The target is an iron chaperone from Terrimonas ferruginea.

Target sequence: MAFTSIDAYIASCAAEHKEGLEQMRQIIRKAAPGAEEVISYAMPTFRLNDRNLIHFAANKNHIGLYPGPGVIEEFAAETTAYNGSKGSIHFPYDKALPKTLITRMVKAGIRRNEERAAKRAKK

Starting binder sequence: MEELDELEKEIVQQFLKEVEEDLEKMRETGDEDEDLAWFFEEIMAALAYMMEKFKKEENEKKRRKKR

Modelled complex:
Amino acid sequence: MAFTSIDAYIASCAAEHKEGLEQMRQIIRKAAPGAEEVISYAMPTFRLNDRNLIHFAANKNHIGLYPGPGVIEEFAAETTAYNGSKGSIHFPYDKALPKTLITRMVKAGIRRNEERAAKRAKK
Amino acid sequence: MEELDELEKEIVQQFLKEVEEDLEKMRETGDEDEDLAWFFEEIMAALAYMMEKFKKEENEKKRRKKR
């Protein structure tokens, strides 16, 4: 049940969902070139500065993005068209991923991650 | 959740194990309000994912009851 890589996770998914999942992975990878790919909380995850940065996952009818509630709140006005929760944003498989929006959310997550890391270093 | 199957039990146990590991990481590297805020944000993300998994089962029950 536990996957050891994002490659293995995506390989286990339904064939019709793999392209969208790989596109999400590539958008995040490009926006966060220093981040490490791992599996955390059973989800494809990118880590930066020894902390989880962002997750994504295959759900039945959508790709879930889990950037943290601070990022979701920051982009609330720009994500009203998407379903989600305080911790998730849902991207239907049958619609193109909004590359620019996702990139901006990842970069906001990186900014928050780097601010925290800088504060840890001053201690 | 009185009767979790074996797969659901493993998912919950792995979730709890990762929570403990994240708490220990915070103790090792710092405990300022910013690290605590990060931890709460991470838990919110993980809970959102778990709720989506259980919502799938409820939605299928709802669909079967529609006429």

Every structure here is a prediction, and every binding outcome is inferred from those structures rather than measured.

## Design 1

What does A37→E, in the binder's second helix, do to the starting sequence?

Predicted affinity increases greatly. The starting binder cannot be placed reliably on the target, whereas E37 lies against target P69 and forms a salt bridge with target K86. A charge pair that alanine cannot offer plausibly helps settle the helix. This design becomes the parent sequence.

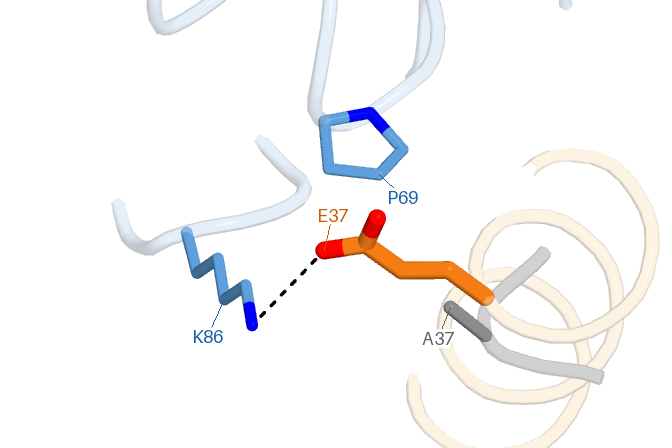
A37→E near target P69 and K86, with the old binder overlaid on the new pose, the old side chain gray, the new one orange and target residues blue. The close-ups each come from a single predicted structure, whose polar contacts are dashed; the text goes by what most predictions agree on, which may be fewer bonds.

## Design 2

How does D22→V, in the first helix, compare with the parent sequence?

It is expected to reduce affinity sharply. Binder D22 hydrogen-bonds to target Y41, which valine's side chain cannot do. The pose shifts, and binder E18 loses contacts with target S40 and Y41. New salt bridges to target R51 and R116 apparently cannot compensate, and D22 stays.

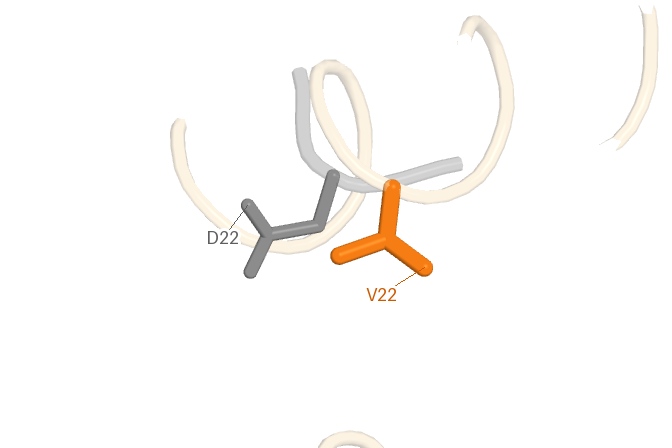
D22→V, with the old binder overlaid on the new pose and no target residue close enough to draw.

## Design 3

What follows from E42→N/Y49→F in the second helix?

Predicted affinity decreases. Binder N42 keeps the hydrogen bonds to target N52 and H55 but leaves target Y41. Binder F49, lacking a hydroxyl, loses the hydrogen bond to target Y9, while still touching M43 and A57 and gaining Y66. Salt bridges to target R51 and R116 break as the pose shifts. Either mutation could be responsible, and neither is kept.

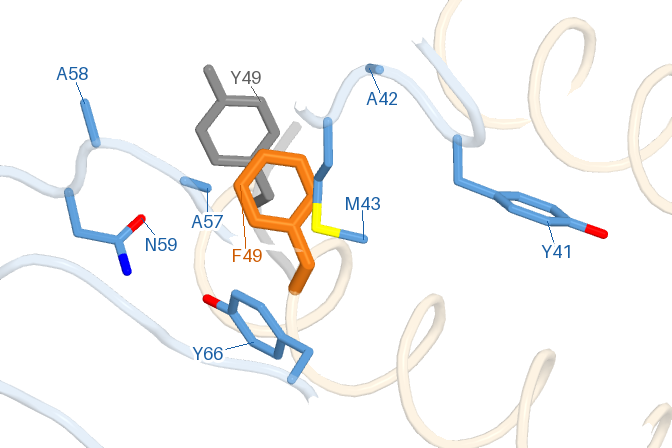
Y49→F with target Y41, A42, M43, A57, A58, N59 and Y66.

## Design 4

How does Y49→F fare alone?

This too is expected to reduce affinity. The hydrogen bond to target Y9 again disappears, and the binder moves, breaking the salt bridge from its D31 to target R51. The hydroxyl seems to help hold this particular pose, and removing it is enough to incur a penalty without E42→N. The parent sequence is unchanged.

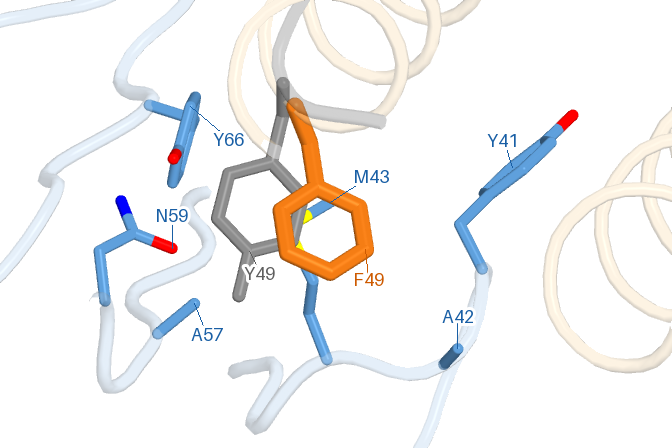
Y49→F with target Y41, A42, M43, A57, N59 and Y66, the old binder overlaid on the new pose.

## Design 5

What is the effect of Q14→T/A45→S/E52→D, spread over both helices?

The combination is expected to enhance affinity. In a shifted pose, binder T14 rests against target Y41 and A42, where glutamine had no lasting contact. Binder D52 trades a hydrogen bond to target N59 for bonds to Y66 and H90, perhaps better suited to its shorter reach. Binder S45 only grazes the region around target Y66. Credit cannot be divided, and all three mutations enter the parent sequence.

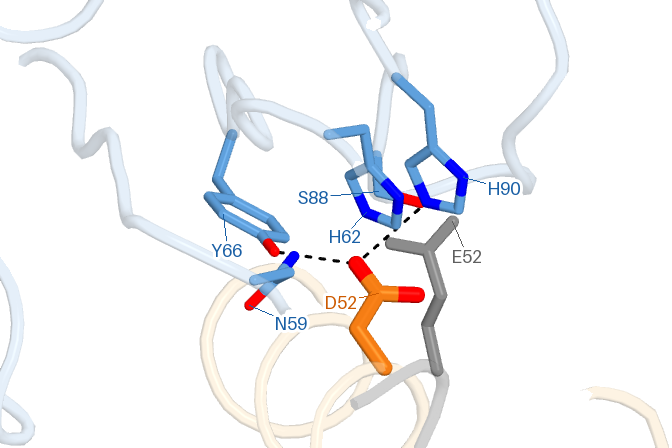
E52→D with target N59, H62, Y66, S88 and H90, the old binder overlaid on the new pose.

## Design 6

What happens with E41→R/Y49→R, both in the second helix?

Predicted affinity decreases steeply, and the binder no longer has a reliable placement. In the parent sequence, binder E41 touches target P69, hydrogen-bonds to the G70 backbone and pairs with R116, which would probably repel an arginine. Binder Y49 covers target M43, A57 and Y66, a largely nonpolar patch ill-suited to a charge. Both explanations are plausible, and both mutations are dropped.

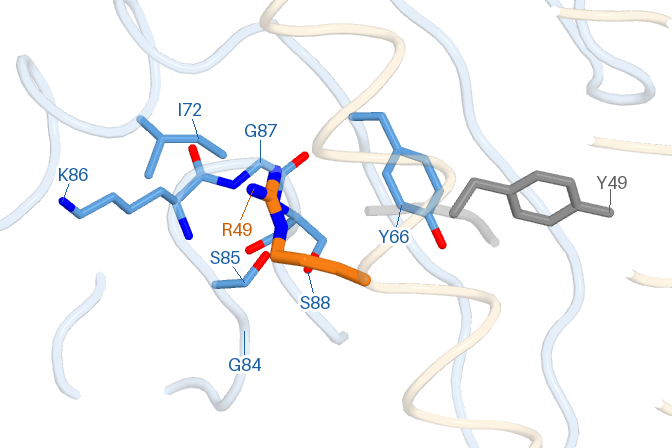
Y49→R laid onto the earlier design's pose, with target Y66, I72, G84, S85, K86, G87 and S88.

## Design 7

Where does E41→D/S45→E leave the binder?

It is expected to reduce affinity. The binder adopts a different pose, in which D41 has lost glutamate's contacts with target P69, G70 and R116, and E45 merely brushes target N59. Aspartate may be too short despite its matching charge, or glutamate too large for position 45. The parent sequence stands.

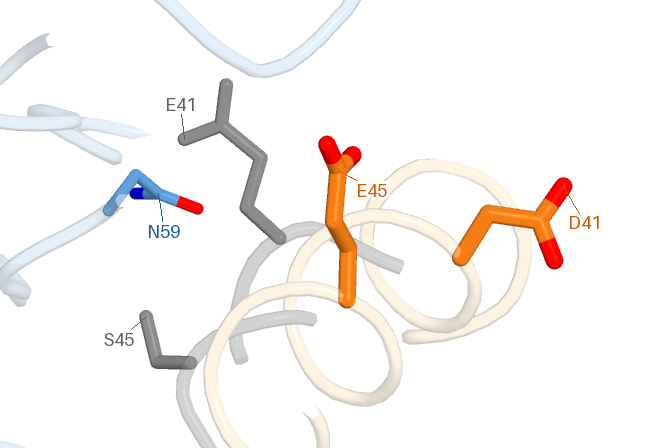
E41→D/S45→E with target N59, the old binder overlaid on the new pose.

## Design 8

How does the first helix respond to E18→H/V19→M?

Predicted affinity is essentially unchanged. Binder H18 loses a hydrogen bond to target S40 but stays against S40 and Y41, and binder M19 gives up valine's packing with Y41. The backbone-mediated hydrogen bonds from both positions to Y41 survive, which may explain the tolerance. Neither mutation is adopted.

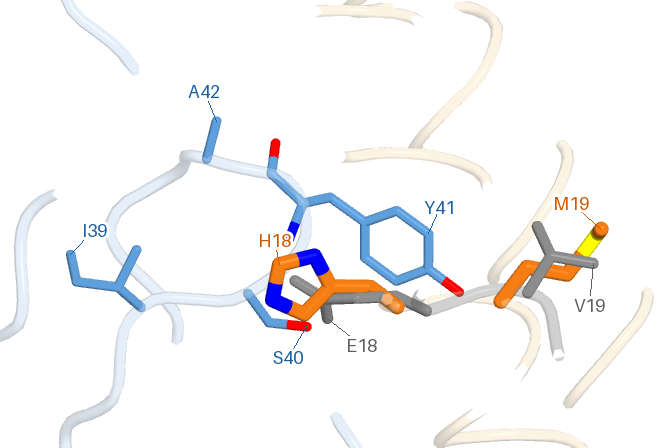
E18→H/V19→M with target I39, S40, Y41 and A42.

## Design 9

What comes of D22→L/K25→E/M44→L?

Predicted affinity decreases. Binder L22 loses the hydrogen bond to target Y41, as valine did. Binder K25 sits near the positive target R51, so reversing its charge might look attractive, but it also pairs with target D50, and E25 holds on to neither. Binder L44 still touches target P69 in the shifted pose. The losses at 22 and 25 are the likelier causes, and the set is discarded.

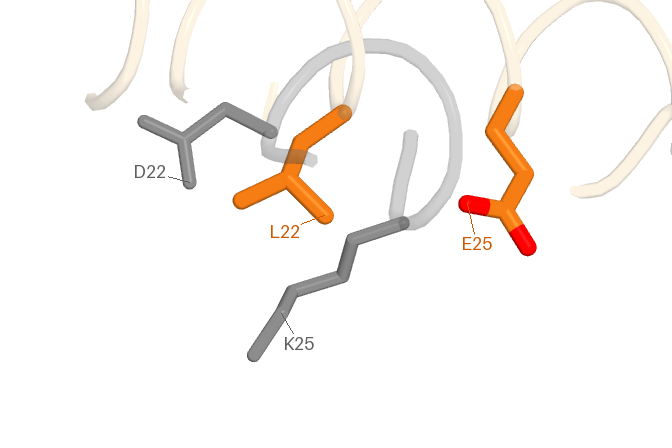
K25→E and D22→L, with the old binder overlaid on the new pose and no target residue close enough to draw.

## Design 10

What does D31→E/D35→S/E37→R do around the start of the second helix?

A large decrease in affinity is predicted. In the parent sequence, binder D31, D35 and E37 form salt bridges with target K123, R51 and R116, respectively. All are lost, and only S35 still skims the target. This positively charged surface probably favors acidic partners, although the mutations' separate costs are unknown. None is retained.

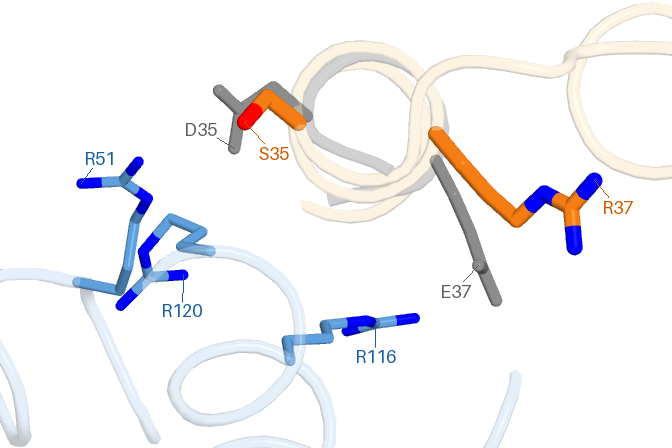
D35→S and E37→R with target R51, R116 and R120.

## Design 11

What is the result of Y49→F/E57→F in the second helix?

Predicted affinity increases. Binder F49 covers target M43, A57 and Y66 just as tyrosine does. Since design 5, Y49 has lacked its hydrogen bond to target Y9, so removing the hydroxyl may no longer carry its earlier cost. Position 57 has no persistent target contact before or after. Binder D52 gains a hydrogen bond to target S88 and binder D31 loses its salt bridge, so the contacts do not clearly explain the gain. Both mutations join the parent sequence.

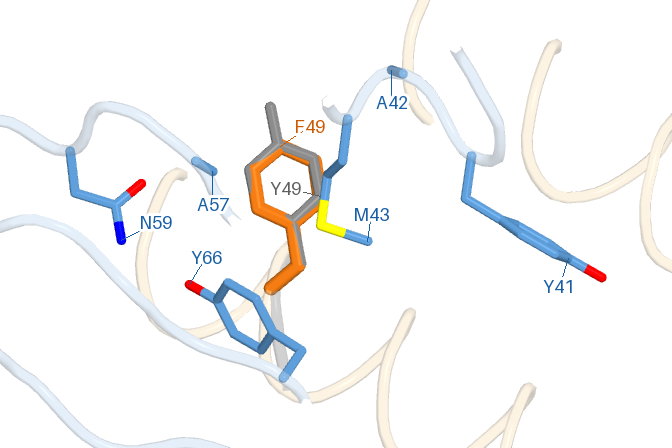
Y49→F with target Y41, A42, M43, A57, N59 and Y66.

## Design 12

How does W38→D/M44→V, in the second helix, fare?

The pair is expected to reduce affinity. Binder W38 lies against target R51 and R116 and hydrogen-bonds to the N52 backbone. D38 forms salt bridges with R51, R116 and R120, but lacks the broad ring and its hydrogen-bond donor. Binder V44 keeps the contact with target P69, making position 38 the likelier source of the loss. The parent sequence remains.

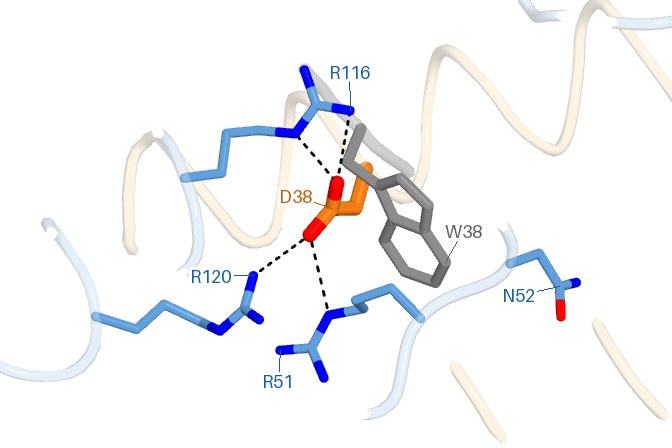
W38→D with target R51, N52, R116 and R120.

## Design 13

And if the combination is W38→D/N59→Q?

Predicted affinity decreases markedly. Binder position 59 makes no sustained target contact as either amide, while D38 again exchanges tryptophan's contacts for salt bridges. Binder E18 and V19 also lose interactions with target Y41. Suspicion falls on the shared mutation, and this pair is set aside.

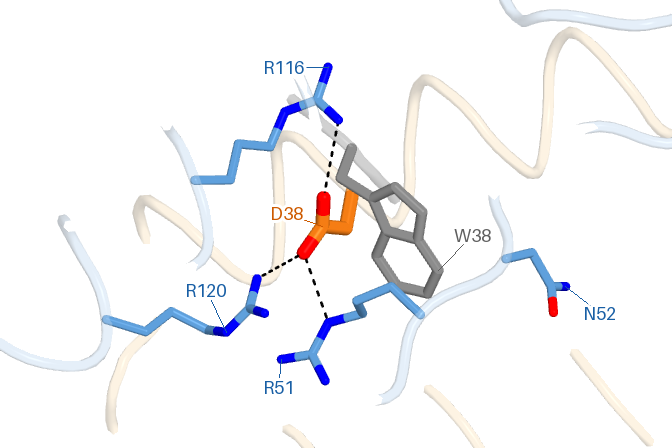
W38→D in this design, with target R51, N52, R116 and R120.

## Design 14

What does W38→D do by itself?

It is expected to reduce affinity greatly, so this mutation needs no partner to cause a loss. The same salt bridges form, and the hold on target Y41 again loosens at binder E18 and V19. Exposed charge pairs probably cannot replace a large aromatic surface lying against arginines. The contacts do not explain the milder loss alongside M44→V. W38 stays.

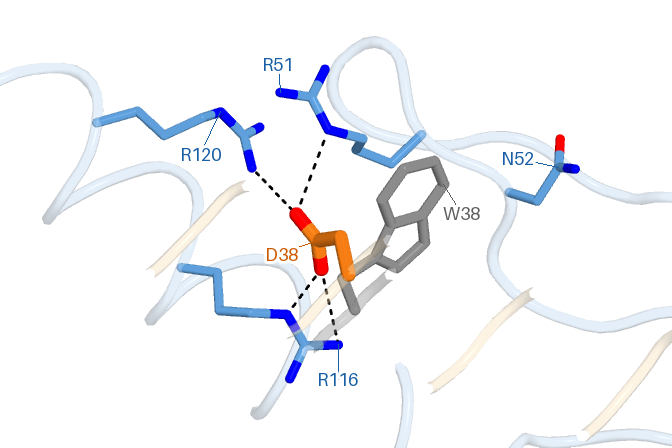
W38→D alone, with target R51, N52, R116 and R120.

## Design 15

What follows from D22→S/E32→N/E42→M?

Predicted affinity decreases sharply. Binder S22 loses the hydrogen bond to target Y41, and binder N32 lacks glutamate's salt bridge with target K123. Binder M42 touches Y41 but forfeits the hydrogen bonds to target N52 and H55. Each mutation removes a polar interaction, so none can be singled out, and none is carried forward.

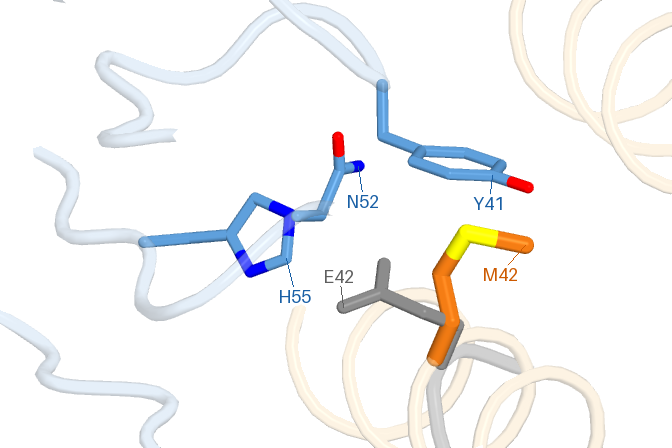
E42→M with target Y41, N52 and H55.

## Design 16

How does V19→A/K56→D, with one mutation in each helix, compare?

It is expected to enhance affinity. Binder A19 gives up packing with target Y41 but retains its backbone hydrogen bond. Binder D56 meets target K60 and hydrogen-bonds to its backbone, whereas lysine stayed clear, possibly through repulsion. Binder K25 and S45 also gain hydrogen bonds to the backbones of target D50 and G68, respectively. Neither mutation is tested alone, and both enter the parent sequence.

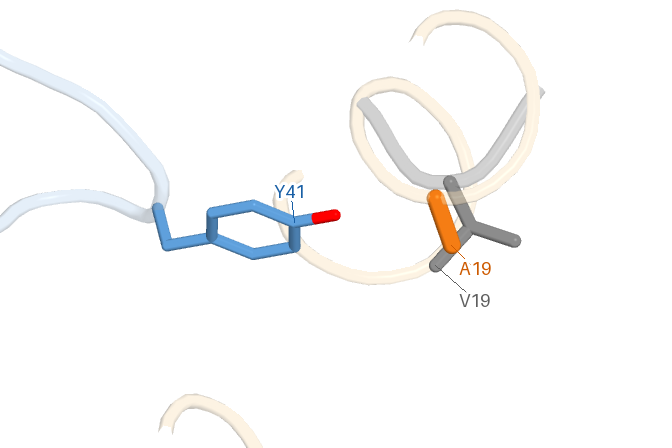
V19→A with target Y41.

## Design 17

What is the effect of F49→I in the second helix?

Predicted affinity decreases. Binder I49 still touches target M43 and Y66, but exchanges A57 for H55. Both side chains are hydrophobic, so shape is the likely difference: a flat ring may fill this site better than a smaller, branched chain. F49 is kept.

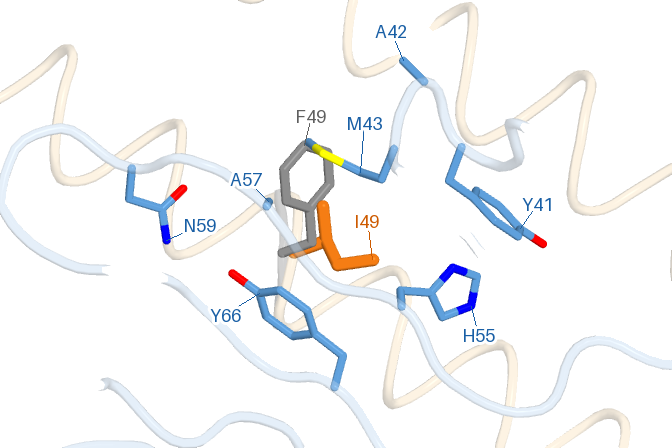
F49→I with target Y41, A42, M43, H55, A57, N59 and Y66.

## What the predictions favor

Design 16 is the best overall, with a confidently modelled interface and much higher predicted affinity than the start. It carries Q14→T/V19→A/A37→E/A45→S/Y49→F/E52→D/K56→D/E57→F.

Final binder sequence: MEELDELEKEIVQTFLKEAEEDLEKMRETGDEDEDLEWFFEEIMSALAFMMDKFKDFENEKKRRKKR

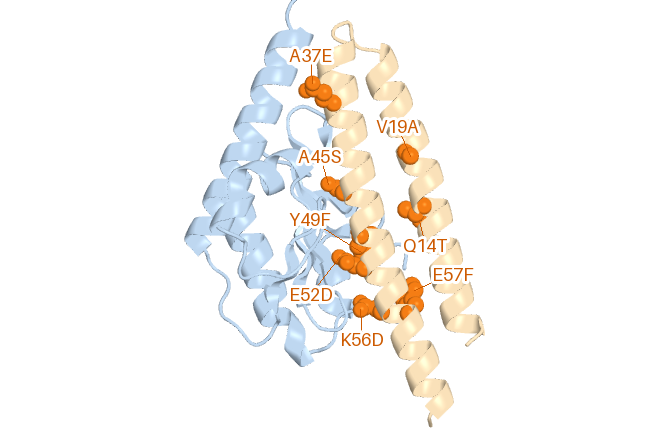
The whole final complex, with the target pale blue, the binder pale orange and side chains that differ from the start as orange spheres.

The predictions favor a first helix that gathers around target Y41, using binder T14, F15, E18, A19 and D22. Aspartate at 22 is preferred in every comparison, whereas 18 and 19 tolerate some change with their backbone hydrogen bonds intact.

In the second helix, the models favor aromatic rings at two positions: W38 against target R51 and R116, and F49 over target M43, A57 and Y66. Polar groups surround them, with binder E41 bonding to the backbone of target G70, a small S45 to that of G68, E42 to N52 and H55, D52 to Y66 and H90, and D56 to the backbone of K60. Binder E34 and D35 supply negative charge for target K119, R51 and R120, while binder K25 pairs with target D50. E37 gives a large predicted gain early on, though it has no steady contact in the final model. Many of these preferences rest on combined mutations or modelled contacts alone.

The predictions argue against valine at 22, isoleucine at 49 and aspartate at 38, even though the last adds salt bridges. Less directly, they discourage stripping acidic residues from opposite the target's basic patch or placing arginines at 37, 41 and 49.